Side-chain replacements in a nanobody against a Methylobacterium DUF6894 protein

Our target is a Methylobacterium protein of the DUF6894 family, or possibly one domain of it, with this sequence: MRYYIDIEDRQRHSFDCEGIELPDLEAAKAEAIAVILDVCRDAFIGRMQDELTASVRDESGGMLFRAKLLLHKERLG

The site we will look at combines a helix, neighbouring strands and the loops around them. It has a hydrophobic patch of isoleucines and valines, with several acidic side chains and a few arginines nearby.

Our binder is a nanobody of 116 residues, which starts out as follows: EVQLQASGGGLVQAGGSLRLSCAASRSIRTFKSMGWYRQAPGKQRELVASISSGGSTDYPDSVKGRFAISRDNAENTVYLQMNSLKPEDTAVYYCNTERHLGDTFWGQGTQVTVSS

The two are predicted to dock like this:
């Protein structure tokens, strides 16, 4: 099946127009998570972001899954 | 930040073959696309091959049928197989990647020289 994985932080977004052929939704969820883990170092450290979101869509445009990666920072002392 | 290391260039006779390698400092499995470009002296840098995360490839007519891009996710490496080389293929070849959210990174070039 073909799945579409969109990625965004608070400032930017990447809309997936091509999609990727994957065996099932669980594979698409894993791929979406792998993508935000891949980009998180540059997004959180290089661009000072604190949130990444990956969204999985099907061929009809239906939203199937969303994952958020959050960096919470807390000043102590 | 992604670091890319291109290698495999050299001097080759016309009609010969070379394989270029572009090793990435991170897993390439999730990159949006990777590509090879070339620049001859006095000319603008031009695309010679690209491959998307979905596996789609693209080539300009000048190299179509002679060049093939591929990737090896286990080795974090993208290859450019160049066959039937011509003197006009002489250039510095660069690899690049586009990550999601629009970030683009370039490797250092590797010289390819095709003698007649």
């Amino acid at each position: 099946m073909r799945y579409y994985i969109d990625i965004e932080d608070r400032q930017r977004h990447s809309f997936d127009c091509e999609g990727i052929e994957l065996p099932d939704l669980e594979a698409a969820k894993a791929e979406a998570i792998a993508v935000i883990l891949d980009v998180c170092r540059d997004a959180f450290i290089g661009r000072m972001q604190d949130e990444l979101t990956a969204s999985v869509r099907d061929e009809s445009g239906g939203m199937l899954f969303r994952a958020k990666l959050l960096l919470h920072k807390e000043r102590l002392g | 930040e992604v670091q890319l290391q291109a290698s495999g260039g050299g001097l080759v006779q016309a009609g010969g073959s070379l394989r270029l390698s572009c090793a990435a400092s991170r897993s390439i499995r999730t990159f949006k696309s990777m590509g090879w470009y070339r620049q001859a002296p006095g000319k603008q840098r031009e695309l010679v091959a690209s491959i998307s995360s979905g596996g789609s490839t693209d080539y300009p007519d000048s190299v179509k049928g002679r060049f093939a891009i591929s990737r090896d996710n286990a080795e974090n490496t993208v290859y450019l197989q160049m066959n039937s080389l011509k003197p006009e293929d002489t250039a510095v070849y660069y690899c690049n990647t586009e990550r999601h959210l629009g970030d683009t990174f370039w490797g250092q070039g590797t010289q390819v020289t095709v003698s007649s």

Residues are numbered sequentially along each chain, not by an antibody scheme. Every structure and every change in binding here is a computational prediction, and none has been measured.

At the outset, the binder's first loop, CDR1, meets the target helix, where its Arg29 pairs with target Glu31 and its Thr30 rests against Ala34 and Val35. In CDR2, binder Ser52 hydrogen-bonds to target Glu18. In CDR3, His100 and Leu101 both lie against target Ile7, while binder Arg99 and Asp103 form salt bridges. We will compare each mutant with the parent, meaning the best design up to that point.

We begin in CDR3. Carrying p.His100Trp, the modelled complex appears more stable than the parent. The histidine touches target Ile7 and Val35. Tryptophan keeps both, reaches Asp16 and Val39, and makes a backbone hydrogen bond to Ser14. Next door, binder Leu101 picks up target Val39, while binder Arg99 loses some contact with Asp38 and Val39. The larger ring probably covers the hydrophobic patch more fully. We carry Trp100 forward.

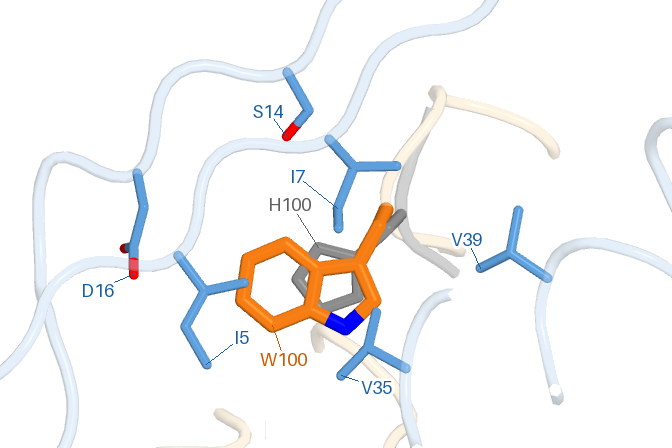
Here p.His100Trp is shown with the old side chain in gray, the new one in orange, and target residues, including Ile7, Asp16, Val35 and Val39, in blue. Dashes in these pictures mark polar contacts in a single prediction; only those that persist from model to model count as bonds in the text.

Set against the new parent, p.Arg99His is predicted to be better. The arginine forms salt bridges with target Asp38 and Asp42, whereas histidine lies against Asp42 and hydrogen-bonds to it. CDR1 adjusts too: binder Thr30 gives up its helix contacts, Ser27 gains a hydrogen bond to target Asp38, and Arg29 settles against Ala34 and Asp38. So salt bridges can be dispensable, perhaps here because a compact side chain lets the neighbouring loop fit better. His99 stays.

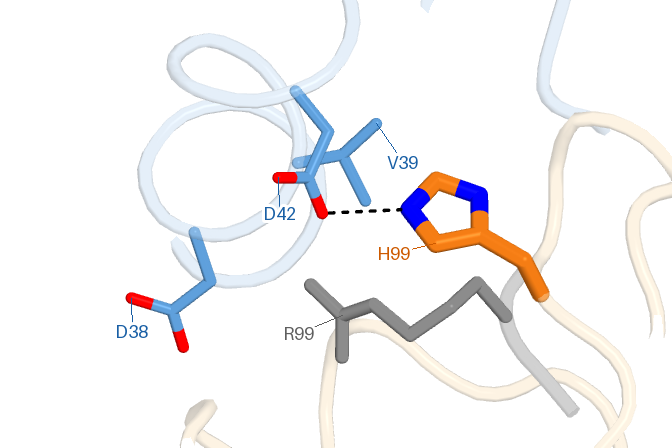
The replacement p.Arg99His is drawn beside target Asp38, Val39 and Asp42.

The p.Leu101Pro mutant is predicted to engage the target far less strongly than the parent does. In this parent, the leucine touches target Val39, Ala43 and Arg47, and its backbone hydrogen-bonds to Arg12 and Arg47. The mutant cannot be placed reliably on the target, so we can only infer a cause. Proline lacks leucine's reach, has no backbone amide hydrogen and may distort CDR3. We keep the leucine.

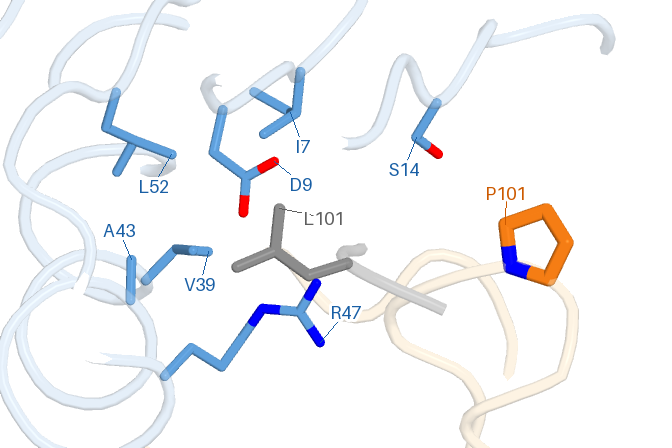
Laid onto the parent's pose, p.Leu101Pro appears among target Ile7, Val39, Ala43 and Arg47.

Now to CDR2, where the predicted grip of the p.Gly54Glu mutant loosens sharply. The glycine only grazes target Gly19 and Ile20, and with glutamate no trustworthy bound arrangement emerges. Those faint contacts explain little. An acid may be unwelcome near target Glu18, or the loop may need glycine's small size and flexibility. Gly54 remains.

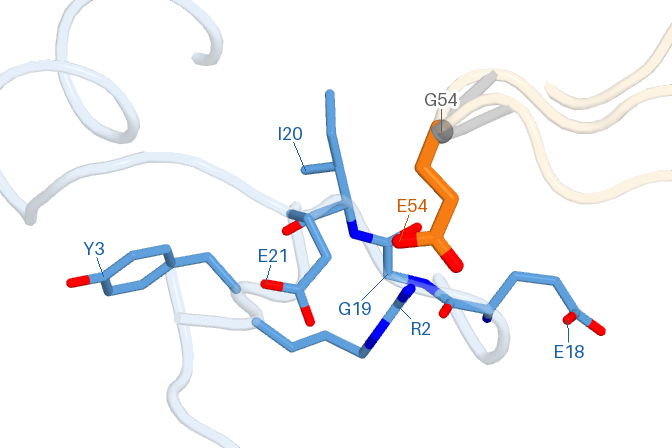
Superimposed on the parent's pose, p.Gly54Glu is shown near target Glu18, Gly19 and Ile20.

For p.Arg26Glu, in CDR1, the interface is expected to bind far worse. The parent's arginine forms a salt bridge with target Asp42, and the mutant's position on the target is uncertain. Reversing the charge would remove that pairing and bring an acid toward an already acidic stretch of helix, which plausibly accounts for the loss. The parent stands.

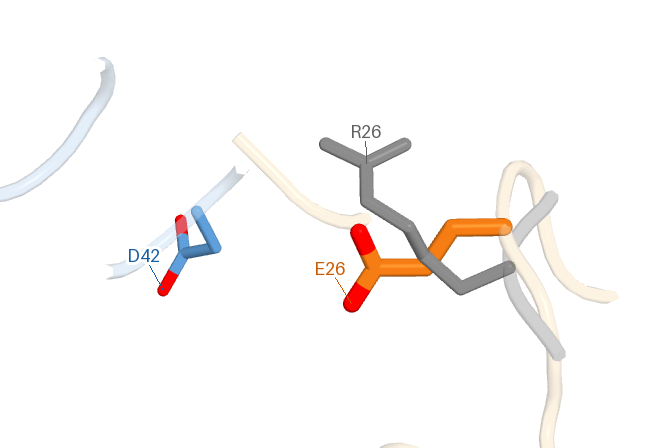
The replacement p.Arg26Glu is shown with target Asp42.

Carrying p.Trp100His, which restores the original CDR3 residue, the computed complex appears less stable than the parent. Histidine still touches target Ile7, Val35 and Val39 and keeps the backbone bond to Ser14, but it does not reach Asp16, and binder Ser52 loses contact with target Glu18. We have now seen tryptophan preferred with either arginine or histidine at position 99, probably for its broader surface. We retain it.

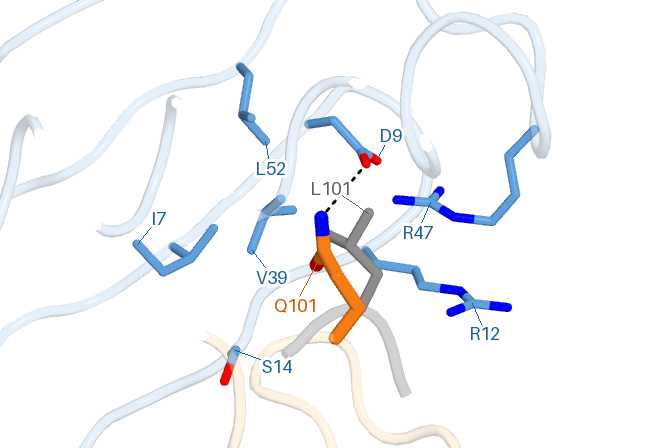
Target Ile7, Ser14, Asp16, Val35 and Val39 surround p.Trp100His.

Compared with the parent, p.Asp103Trp comes out about equivalent in the prediction. This CDR3 aspartate has a salt bridge with target Arg47, and tryptophan instead lies against Asp42, Gly46 and Arg47. The added packing seems roughly to repay the lost charge pair. With no clear gain, Asp103 stays.

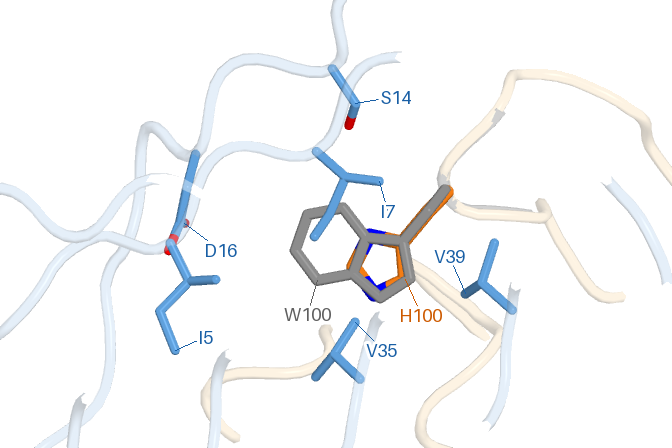
The replacement p.Asp103Trp is drawn with target Arg12, Asp42, Gly46 and Arg47.



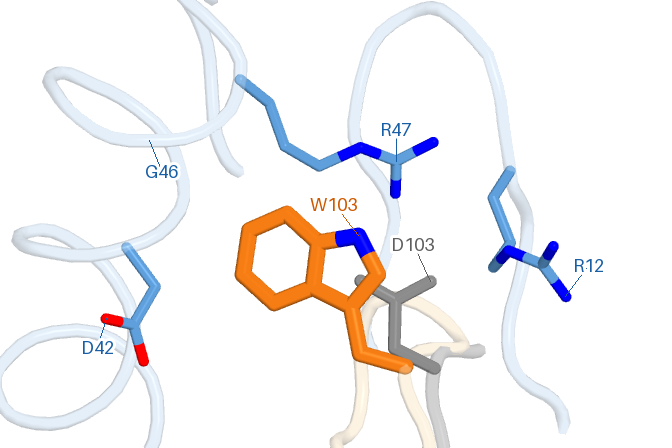

One residue earlier, the p.Gly102Phe mutant is predicted to engage the target more strongly than the parent does. Glycine merely brushes target Arg12, while phenylalanine fits against Arg12, Asp42, Ala43 and Arg47. Binder Leu101 trades target Val39 for Ile7, Glu8 and Arg12, and binder Thr30 and Trp100 lose contact with Asp38 and Asp16, respectively. Arginines offer flat ends and hydrocarbon stems to an aromatic ring, which may be why this charged corner accepts one. Phe102 joins the parent.



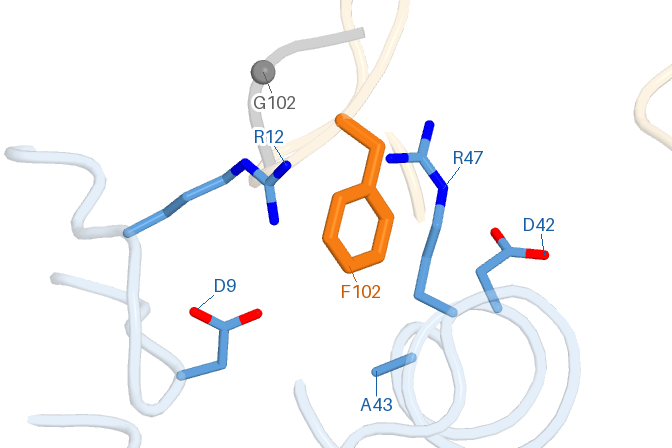
Target Arg12, Asp42, Ala43 and Arg47 are shown around p.Gly102Phe.

Back in CDR1, the modelled grip of p.Arg29Thr loosens greatly. The arginine does two jobs on the target helix, pairing with Glu31 and lying along Ala34 and Asp38. We have no dependable structure for the mutant, but a short, neutral threonine could hardly do both. We keep Arg29.

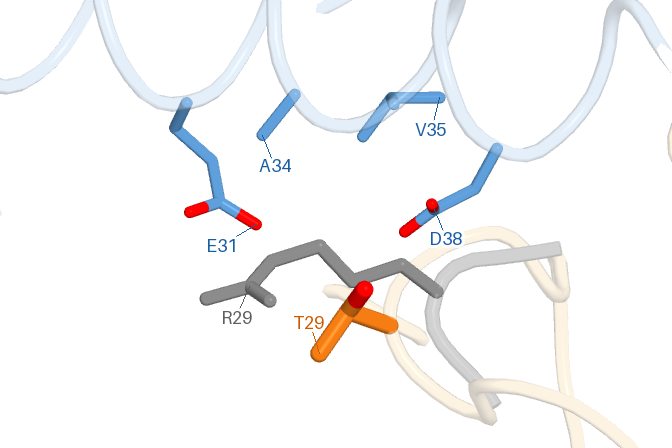
Placed on the parent's pose, p.Arg29Thr is shown with target Glu31, Ala34, Val35 and Asp38.

For p.Ser27Asn, in the same loop, the interface is predicted to bind worse. Serine and asparagine both touch target Asp38 and hydrogen-bond to it. Elsewhere, binder Arg29 gains target Val35, and binder Ser52 loses Glu18. These contacts do not clearly explain the decline. Ser27 remains.

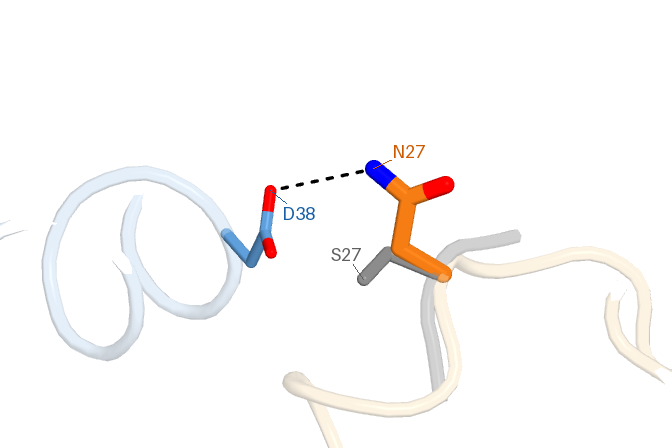
The replacement p.Ser27Asn appears next to target Asp38.

Carrying p.Arg26Gly, the modelled complex appears far less stable than the parent. The arginine sits near the like charge of target Arg41 but pairs with Asp42, and glycine makes no lasting contact. Binder Thr30 gains target Asp38 and Val39, while binder Ser52 loses Glu18. Since both a neutral and an acidic replacement fare badly here, losing the arginine and its salt bridge is the likely common cause. Arg26 stays.

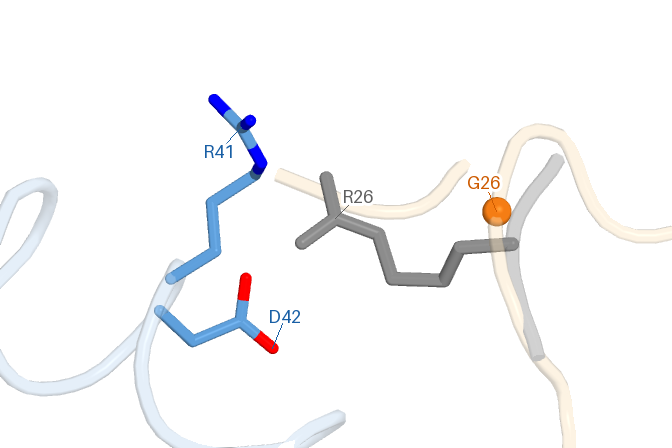
Target Arg41 and Asp42 are drawn beside p.Arg26Gly.

Against the parent, p.Thr30Asn is computed to be far worse. By now this CDR1 threonine only skims target Asp38, Val39 and Asp42, yet the mutant finds no convincing placement. The contacts do not account for so large an effect, though threonine may help shape the loop. We leave it in place.

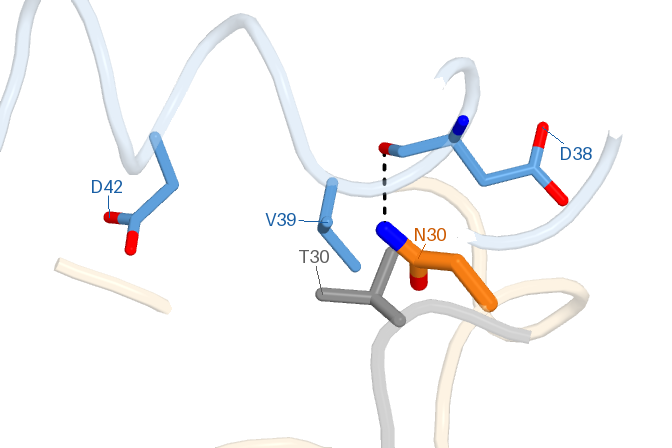
The replacement p.Thr30Asn is shown near target Asp38, Val39 and Asp42.

Returning to CDR3, the p.Leu101Val mutant is predicted to engage the target much more weakly than the parent does. Leucine now lies against target Ile7, Glu8, Asp9 and Arg12, and the valine complex is too uncertain to read. Hydrophobicity alone is apparently not enough: valine is shorter and branches nearer the backbone, so it may not fill the same space. Leu101 is kept.

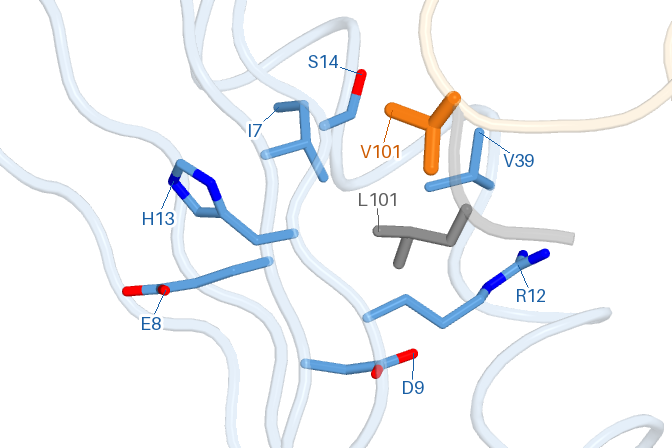
Target Ile7, Glu8, Asp9 and Arg12 are among the residues around p.Leu101Val.

The predicted grip of p.Gly54Asp, in CDR2, loosens drastically. In place of glycine's light touch on target Gly19 and Ile20, we again get no reliable complex. Both replacements at this position are acidic and both add bulk, so we cannot separate repulsion by the target's nearby acids from a need for glycine itself. The parent is unchanged.

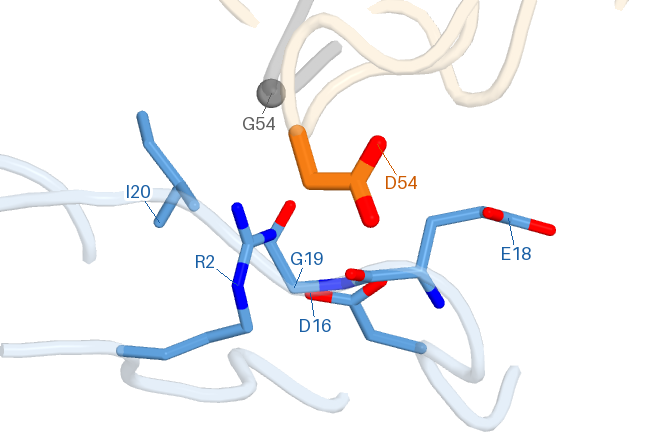
The replacement p.Gly54Asp is drawn with target Asp16, Glu18, Gly19 and Ile20.

For p.Leu101Asp, the interface is expected to bind far worse, and the mutant has no well-defined position on the target. Aspartate would put a charge where leucine meets target Ile7, close to the acidic Glu8 and Asp9. Taken with the other replacements here, this suggests that the position needs leucine's shape as well as its hydrophobicity. Leucine stays.

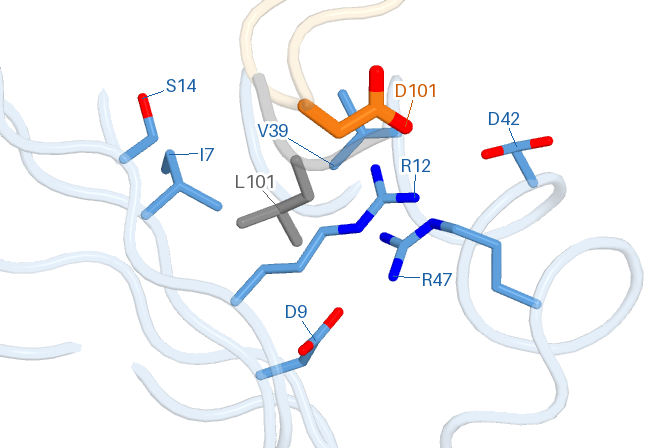
Target Ile7, Asp9, Arg12 and Val39 are among those shown with p.Leu101Asp.

Carrying p.Ser53Trp, in CDR2, the modelled complex appears more stable than the parent. Serine scarcely reaches target Ile20. Tryptophan lies against Ile5, Asp16, Ile20 and Glu31, and hydrogen-bonds to Asp16. An indole probably suits this mixed surface because it can cover the isoleucines while offering its ring NH to an acid. We carry Trp53 forward.

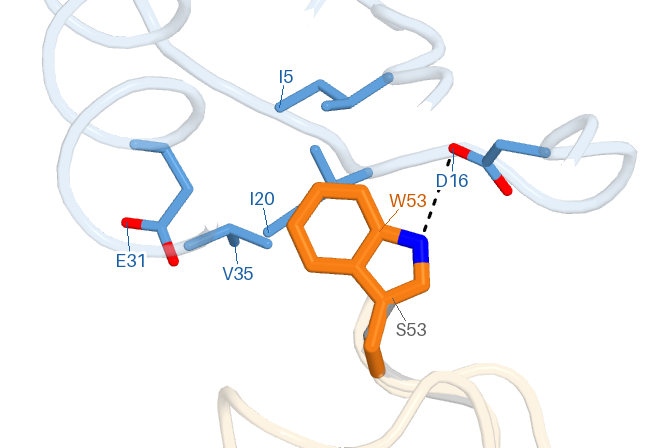
The replacement p.Ser53Trp is shown with target Ile5, Asp16, Ile20 and Glu31.

That gives us the best design overall, combining p.Ser53Trp, p.Arg99His, p.His100Trp and p.Gly102Phe. It is predicted to bind far better than the starting nanobody, and its interface is modelled with confidence. Its sequence is: EVQLQASGGGLVQAGGSLRLSCAASRSIRTFKSMGWYRQAPGKQRELVASISWGGSTDYPDSVKGRFAISRDNAENTVYLQMNSLKPEDTAVYYCNTEHWLFDTFWGQGTQVTVSS

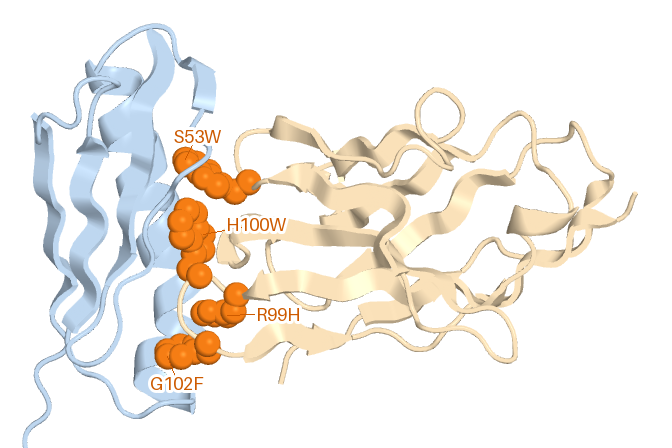
The whole final complex has the target in pale blue and the binder in pale orange, with side chains that differ from the start as orange spheres.

So what does this target want? The predictions favor large aromatic side chains at three binder positions: Trp100 over target Ile7, Val35 and Val39, Trp53 against Ile5 and Ile20, and Phe102 against Arg12 and Arg47. They favor leucine at 101 over every alternative tried. Along the target helix, they favor binder Arg26 and Arg29 paired with Asp42 and Glu31, and hydrogen bonds from binder Ser27 and His99 to Asp38 and Asp42. Position 103 accepts either aspartate or tryptophan. They argue against removing either of those CDR1 arginines, putting an acid at 54, or putting asparagine at 27 or 30, even where the existing residue hardly touches the target.